Scientist: The target is an oxidoreductase-like domain-containing protein from Gammaproteobacteria, possibly just one domain of it. Our binder is a nanobody, numbered sequentially rather than by an antibody scheme.

Target sequence: MKPVRKSTTAAMSELIEQTRLVIPFDAPVASLCNGPCTGCSKKLLDFLDMELEDWESRLQQGEEPKLGDIQKLAKRCKKIYRVLEGNGLISDHLRSQTASGS

Starting nanobody: QVQLQESGGGLVQAGGSLRLSCAASGFTSIPPYMGWYRQAPGKEREFVAAITKRGSTNYADSVKGRFTISRDNAKNTVYLQMNSLKPEDTAVYYCAAFDDELYDYTQYWGQGTQVTVSS

Modelled complex:
């Protein structure tokens, strides 16, 4: 029978879903805009949300993403995650190693 | 040096229209995100509208249907068409962008342009 393989469409959809789970798109504005550079995490969240919505629309229209598209979006998501993490916007529990032990 | 320069603000009666422009210079590549924020006296700066390099748009609920953002990537300029203006739209309007060159996401703001809507 047919081998089970992810299409690029399925892989892109999964990337979008996972990103929406870990990125705090609905964080309060006051918590998004702190720090010395007025580096408003709100702009980064807005940008990433718009990029994800753009891909969702393109997938619905039947566009097949290339592997390079998936790699570029994944890299962008990871880098934005790092900025948000450095700004304290990702749960501290998720960043804890097992150092707090039980 | 990166600069964002707003223009097109002014005084207008309620129900009127204005078109704001923001010319971006000094970026090494087309900014992936450009947008408009506004700040009324005594209030925090709030989101108005944004547009991505591909042309995706987002609007604050308070301006949907009245404001339209667009961009000309060849001129590195973003526009905000403001129709059906209300006194509560009175604010300083700021252009905003960031650069994702090497994924450092440096944030930039213009100096602002005043929009005043009289009743």
């Amino acid at each position: 029978m047919k081998p089970v393989r992810k299409s690029t469409t399925a892989a892109m959809s999964e990337l979008i879903e996972q990103t929406r789970l870990v990125i705090p798109f609905d964080a309060p504005v006051a918590s998004l805009c702190n720090g010395p550079c007025t580096g408003c995490s709100k702009k980064l969240l807005d940008f990433l949300d718009m990029e994800l919505e753009d891909w969702e629309s393109r997938l619905q229209q039947g566009e097949e993403p290339k592997l390079g598209d998936i790699q570029k979006l994944a890299k962008r998501c990871k880098k934005i995650y790092r900025v948000l993490e450095g700004n304290g916007l990702i749960s501290d529990h998720l960043r804890s190693q097992t150092a707090s032990g039980s | 040096q990166v600069q964002l320069q707003e223009s097109g603000g002014g005084l207008v009666q309620a129900g009127g229209s204005l078109r704001l422009s923001c010319a971006a210079s000094g970026f090494t590549s087309i900014p992936p995100y450009m947008g408009w924020y506004r700040q009324a006296p005594g209030k925090e700066r709030e989101f108005v509208a944004a547009i991505t390099k591909r042309g995706s748009t987002n609007y604050a609920d308070s301006v949907k249907g009245r404001f339209t953002i667009s961009r000309d990537n060849a001129k590195n300029t973003v526009y905000l068409q403001m129709n059906s203006l209300k006194p509560e739209d009175t604010a300083v309007y700021y252009c905003a962008a960031f650069d994702d060159e090497l994924y450092d996401y440096t944030q930039y703001w213009g100096q602002g342009t005043q929009v005043t809507v009289s009743s």

What is the site like?

Colleague: It is mostly helical. The target's Leu44, Phe47, Met50 and Ile80 offer nonpolar surface, among charged residues such as Lys43, Asp49, Glu53, Asp54, Arg76 and Lys79. The structures, and every verdict on whether a swap strengthens, weakens or maintains binding, are computed rather than measured.

Scientist: In the binder's CDR1, Pro32 rests against target Phe47. What does Pro32→Leu do?

Colleague: Predicted binding is essentially unchanged, so the starting design remains the parent, the best so far on which each mutant is built. Leucine keeps the Phe47 contact and reaches target Arg76, while the framework picks up target Asp46, but these additions bring no clear benefit.

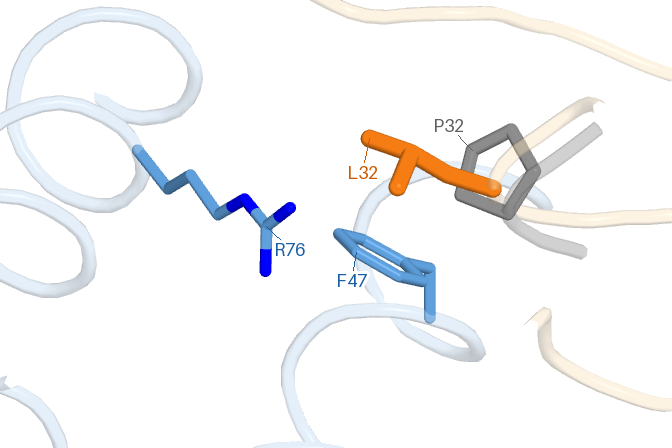
Pro32→Leu, with the old side chain in gray, the new one in orange, and target Phe47 and Arg76 in blue. Dashes in these pictures mark polar contacts in a single prediction; the discussion ignores those that don't recur across predictions.

Scientist: Gln107 in CDR3 touches target Gly39 and hydrogen-bonds to Lys43. What about Gln107→Tyr?

Colleague: Predicted binding is greatly reduced, and the mutant has no reliable placement on the target. Losing the glutamine's hydrogen bond may contribute, but there are no trustworthy new contacts to explain the drop.

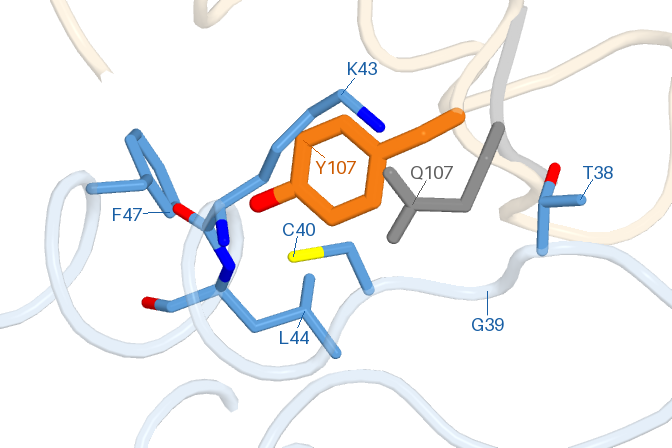
Gln107→Tyr laid onto the parent's pose, near target Gly39, Cys40 and Lys43.

Scientist: Binder Thr52 lies against target Met50, and binder Phe98 against Leu44 and Phe47. How does Thr52→Arg with Phe98→Tyr fare?

Colleague: The pair sharply reduces predicted binding and leaves the pose uncertain. A charge and a hydroxyl may both be awkward against nonpolar surface, though either swap could be responsible.

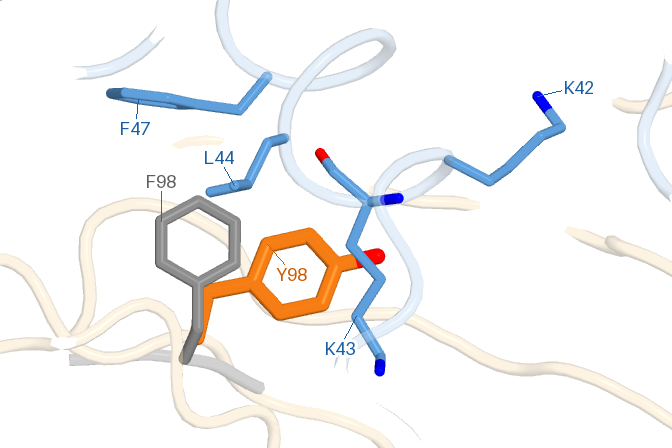
Phe98→Tyr laid onto the parent's pose, beside target Lys43, Leu44 and Phe47.

Scientist: Arg54 in CDR2 forms a salt bridge with target Asp54, but also sits near the like charge of target Arg58. What happens with Arg54→Gly?

Colleague: Predicted binding is heavily reduced, with no convincing complex. Glycine removes the salt bridge and the side-chain packing, which probably outweighs any relief from repulsion.

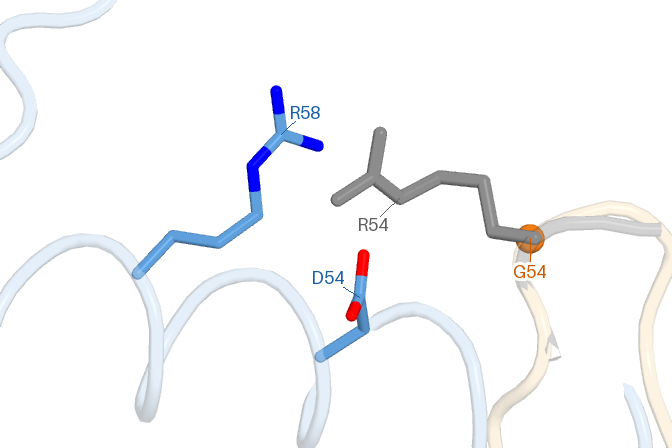
Arg54→Gly laid onto the parent's pose, with target Asp54 and Arg58.

Scientist: Take Asn58→Met with Gln107→Trp. Binder Asn58 touches target Met50, and Gln107 meets target Gly39 and Lys43.

Colleague: Predicted binding is improved, and this mutant becomes the parent. Met58 still lies against target Met50, while Trp107 contacts target Cys40 and Lys43 without the old hydrogen bond. Binder Tyr103 loses its packing against target Lys79. Methionine may suit its nonpolar neighbour, and tryptophan may cover the lysine's hydrocarbon stem, but neither can be credited alone. Why tryptophan is accepted where tyrosine is not remains unclear.

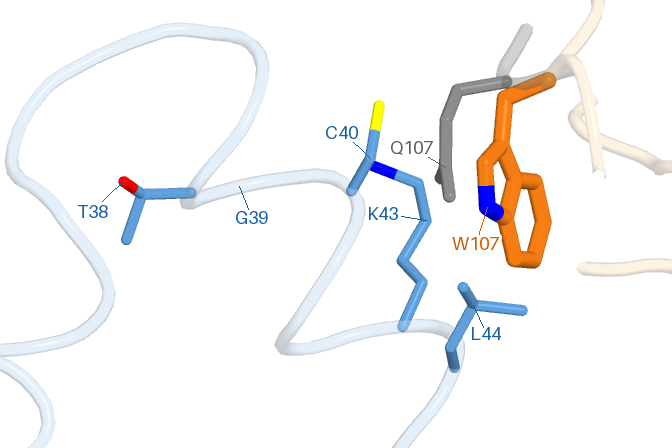
Gln107→Trp beside target Gly39, Cys40 and Lys43.

Scientist: In this parent, Pro32 still touches target Phe47. What does Pro32→Leu do here?

Colleague: This time predicted binding is greatly reduced, and no dependable pose emerges. The changes at binder positions 58 and 107 may leave less freedom to accommodate leucine, although the contacts don't show how. A swap's effect can depend on its background.

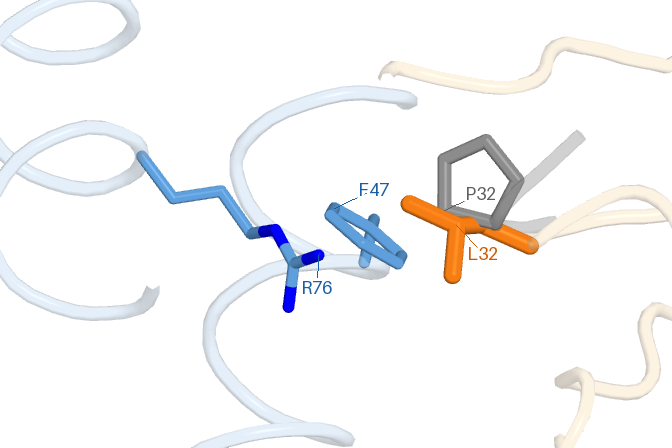
Pro32→Leu near target Phe47 and Arg76.

Scientist: Binder Ala50 sits against target Met50, and binder Phe98 against target Phe47. What about Ala50→Ile plus Phe98→Ile?

Colleague: Together they reduce predicted binding severely, and the binder cannot be placed with confidence. Both positions stay nonpolar, so shape is the likelier problem. A branched side chain might crowd the alanine's space or substitute poorly for a flat ring.

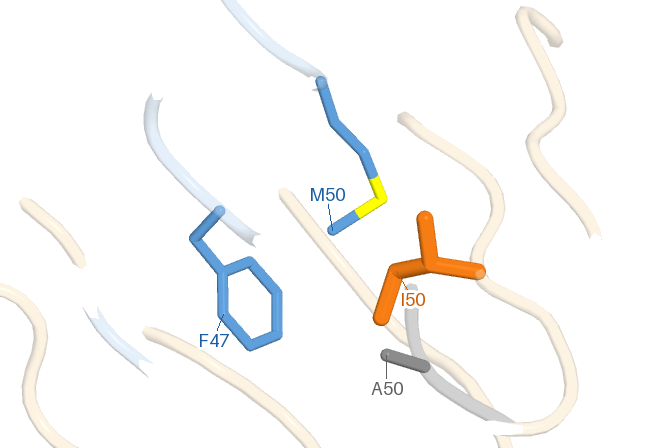
Ala50→Ile beside target Phe47 and Met50.

Scientist: The parent's Trp107 contacts target Cys40 and Lys43. How does Trp107→Glu turn out?

Colleague: It improves predicted binding and is carried forward. Glutamate gives up Cys40 but stays against Lys43 and forms a salt bridge with it. Binder Phe98 also reaches that lysine, and Tyr103 regains its packing against target Lys79. Pairing with the charge of Lys43 seems more useful than covering it with a large ring.

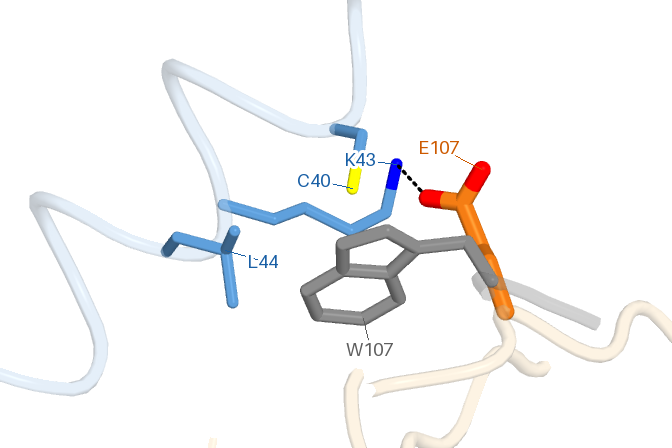
Trp107→Glu with target Cys40, Lys43 and Leu44.

Scientist: Binder Ser56 only grazes target Met50 and Asp54. Binder Tyr103 lies against target Lys75 and Lys79, with a backbone hydrogen bond to the latter. What do Ser56→Asp and Tyr103→Phe do together?

Colleague: Predicted binding is strongly reduced, with no settled pose. A new negative charge near target Asp54 could be repelled, but its effect can't be separated from that of losing the tyrosine's hydroxyl.

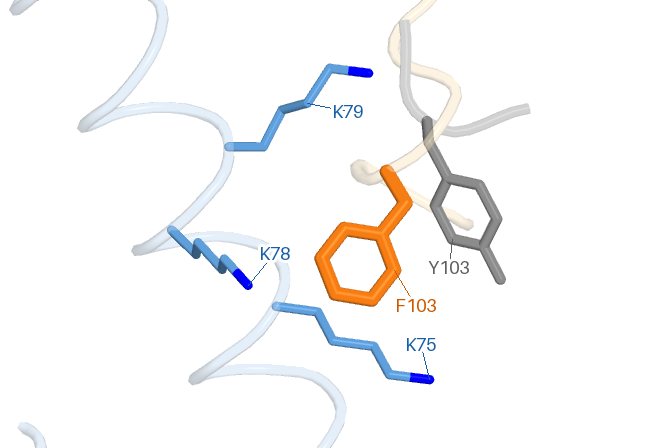
Tyr103→Phe near target Lys75, Lys78 and Lys79.

Scientist: And Arg54→Tyr with Asp104→Asn? The arginine bridges to target Asp54 and touches target Arg58, while binder Asp104 just brushes target Lys79.

Colleague: Predicted binding is reduced by a wide margin. Tyr54 touches both of the arginine's neighbours but cannot make its salt bridge. Asn104 hydrogen-bonds to target Lys79, and Thr52 to target Asp54. However, the binder shifts, taking Pro32 and Thr52 off target Phe47 and Phe98 off target Leu44. The new hydrogen bonds apparently don't repay those losses.

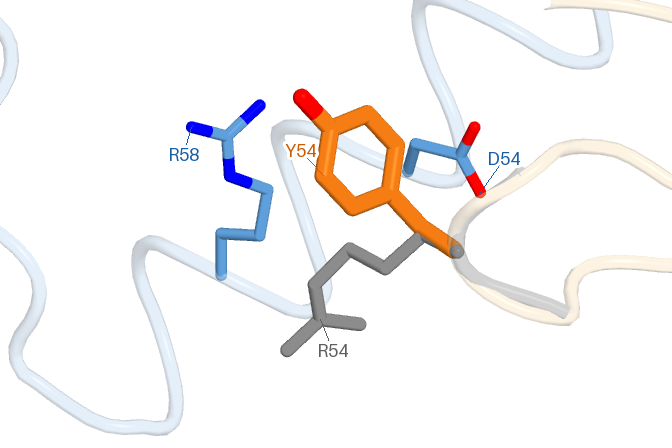
Arg54→Tyr by target Asp54 and Arg58, with the parent laid onto the mutant's pose.

Scientist: Binder Met58 now touches target Asp46 and Met50, and binder Tyr105 lies against Leu44, Lys79 and Ile80. What comes of Met58→Arg with Tyr105→Phe?

Colleague: Predicted binding is improved, so both swaps enter the parent. The binder's Arg58 keeps contact with target Met50 and forms salt bridges with Asp49 and Glu53. Phe105 retains the tyrosine's neighbours. Elsewhere in CDR3, Glu101 takes over from Asp100 in pairing with target Arg76 and also touches Lys79, while Tyr103 leaves target Lys75 and Lys79. Arginine plausibly suits acidic residues beside a methionine, and phenylalanine a largely nonpolar patch, but their separate contributions are unknown.

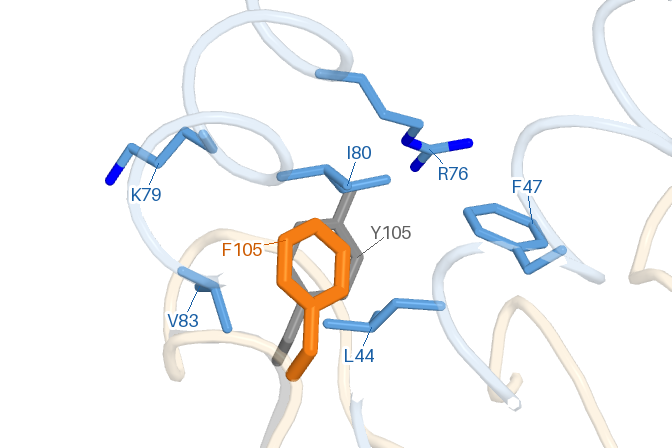
Tyr105→Phe among target Leu44, Phe47, Lys79 and Ile80.

Scientist: Binder Pro32 and Thr52 both touch target Phe47, and Thr52 also meets Met50. What about Pro32→Tyr and Thr52→Lys?

Colleague: That mutant has greatly reduced predicted binding and no credible pose. Both swaps put larger side chains beside target Phe47, so crowding is possible, as is the cost of burying a charge.

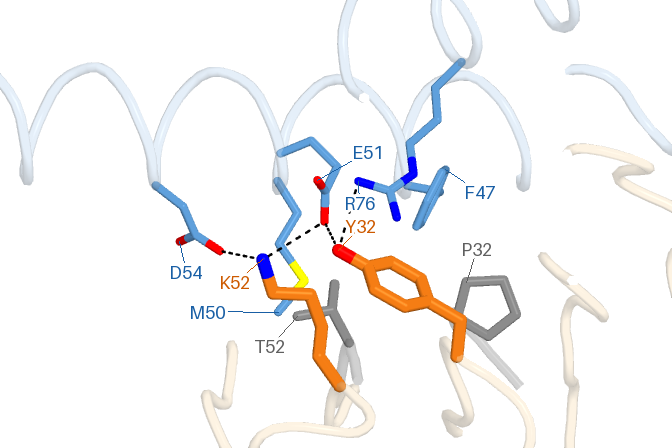
Pro32→Tyr and Thr52→Lys, with target Phe47, Met50, Asp54 and Arg76.

Scientist: Binder Glu101 pairs with target Arg76 and leans on Lys79. What is the effect of Glu101→Ala?

Colleague: Predicted binding is reduced. Alanine makes no consistent contact with the target, and binder Asp100 resumes the salt bridge with Arg76. That substitute may cushion the loss without fully replacing the glutamate.

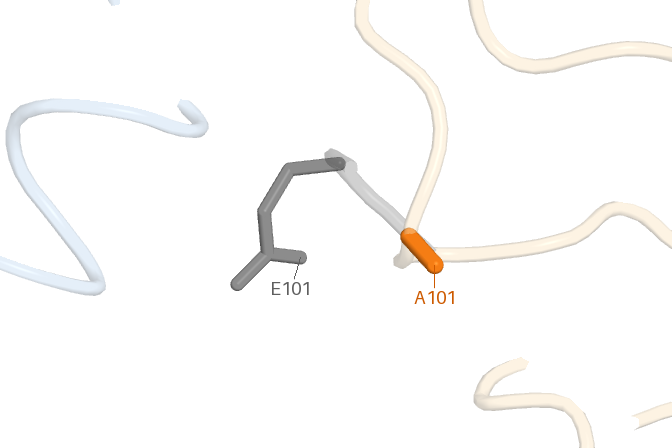
Glu101→Ala, with the parent laid onto the mutant's pose and no target residue near enough to draw.

Scientist: Binder Tyr33 spans target Lys43, Phe47 and Met50, and Arg54 still pairs with target Asp54. Suppose Tyr33→Met comes with Arg54→Gly?

Colleague: Predicted binding is sharply reduced. Met33 keeps target Phe47 and Met50 but loses Lys43, and Gly54 hardly reaches target Asp54. The pose shifts, with binder Tyr37 and Phe98 also leaving Lys43. The missing arginine could account for the drop, so this says little about methionine itself.

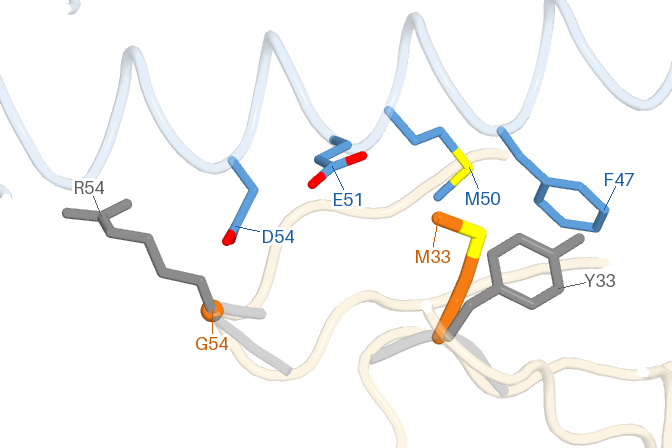
Tyr33→Met and Arg54→Gly near target Phe47, Met50 and Asp54, with the parent laid onto the mutant's pose.

Scientist: What about Arg54→Gly alone in this parent, where the arginine touches target Asp54 and Arg58?

Colleague: Again, predicted binding is greatly reduced. Glycine only skims target Asp54, and binder Glu101 loses its salt bridge to target Arg76, which passes to Asp100. The gains made elsewhere appear unable to replace Arg54.

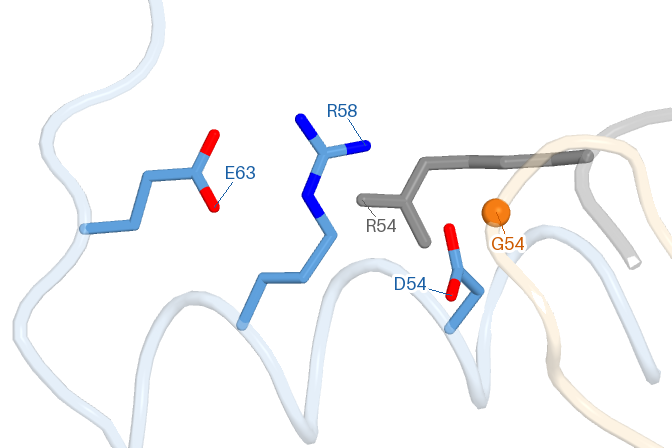
Arg54→Gly with target Asp54, Arg58 and Glu63.

Scientist: Consider Ala50→Tyr with Arg54→Asn. The alanine touches target Met50, and the arginine target Asp54 and Arg58.

Colleague: This pair leaves predicted binding much reduced. Tyr50 reaches target Phe47 as well as Met50, but Asn54 makes only glancing contact with the arginine's partners. The binder moves, pulling Pro32 off target Phe47, and Tyr33 and Tyr37 off target Lys43. The lost salt bridge is a likely cause, and the tyrosine's bulk may add to it.

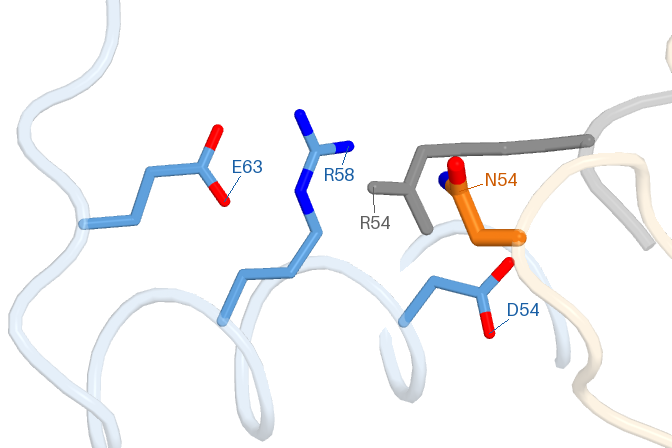
Arg54→Asn near target Asp54, Arg58 and Glu63.

Scientist: Which design comes out best overall?

Colleague: The one carrying Asn58→Arg, Tyr105→Phe and Gln107→Glu relative to the start. Its predicted binding is greatly improved over the starting nanobody's, and its interface is modelled with confidence.

Its sequence is: QVQLQESGGGLVQAGGSLRLSCAASGFTSIPPYMGWYRQAPGKEREFVAAITKRGSTRYADSVKGRFTISRDNAKNTVYLQMNSLKPEDTAVYYCAAFDDELYDFTEYWGQGTQVTVSS

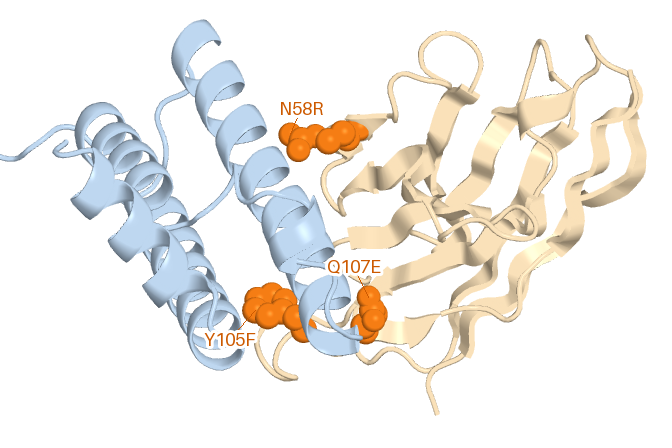
The whole final complex, with the target in pale blue, the binder in pale orange, and the side chains that differ from the start as orange spheres.

Scientist: So what does this target want from a binder?

Colleague: The predictions favor a closely fitted nonpolar centre surrounded by complementary charges. Single swaps support arginine at binder position 54 for target Asp54, glutamate at 107 for target Lys43, and glutamate at 101 for target Arg76. Arginine at 58, facing target Asp49 and Glu53, and phenylalanine at 105, against target Leu44 and Ile80, are supported as a pair.

Around target Phe47 and Met50, the favored binder keeps compact Pro32, Ala50 and Thr52 alongside aromatic Tyr33 and Phe98, though most of that evidence comes from double swaps. The predictions argue against enlarging those small residues or altering those rings, and more tentatively against an acid at 56. Most consistently, they argue against giving up Arg54.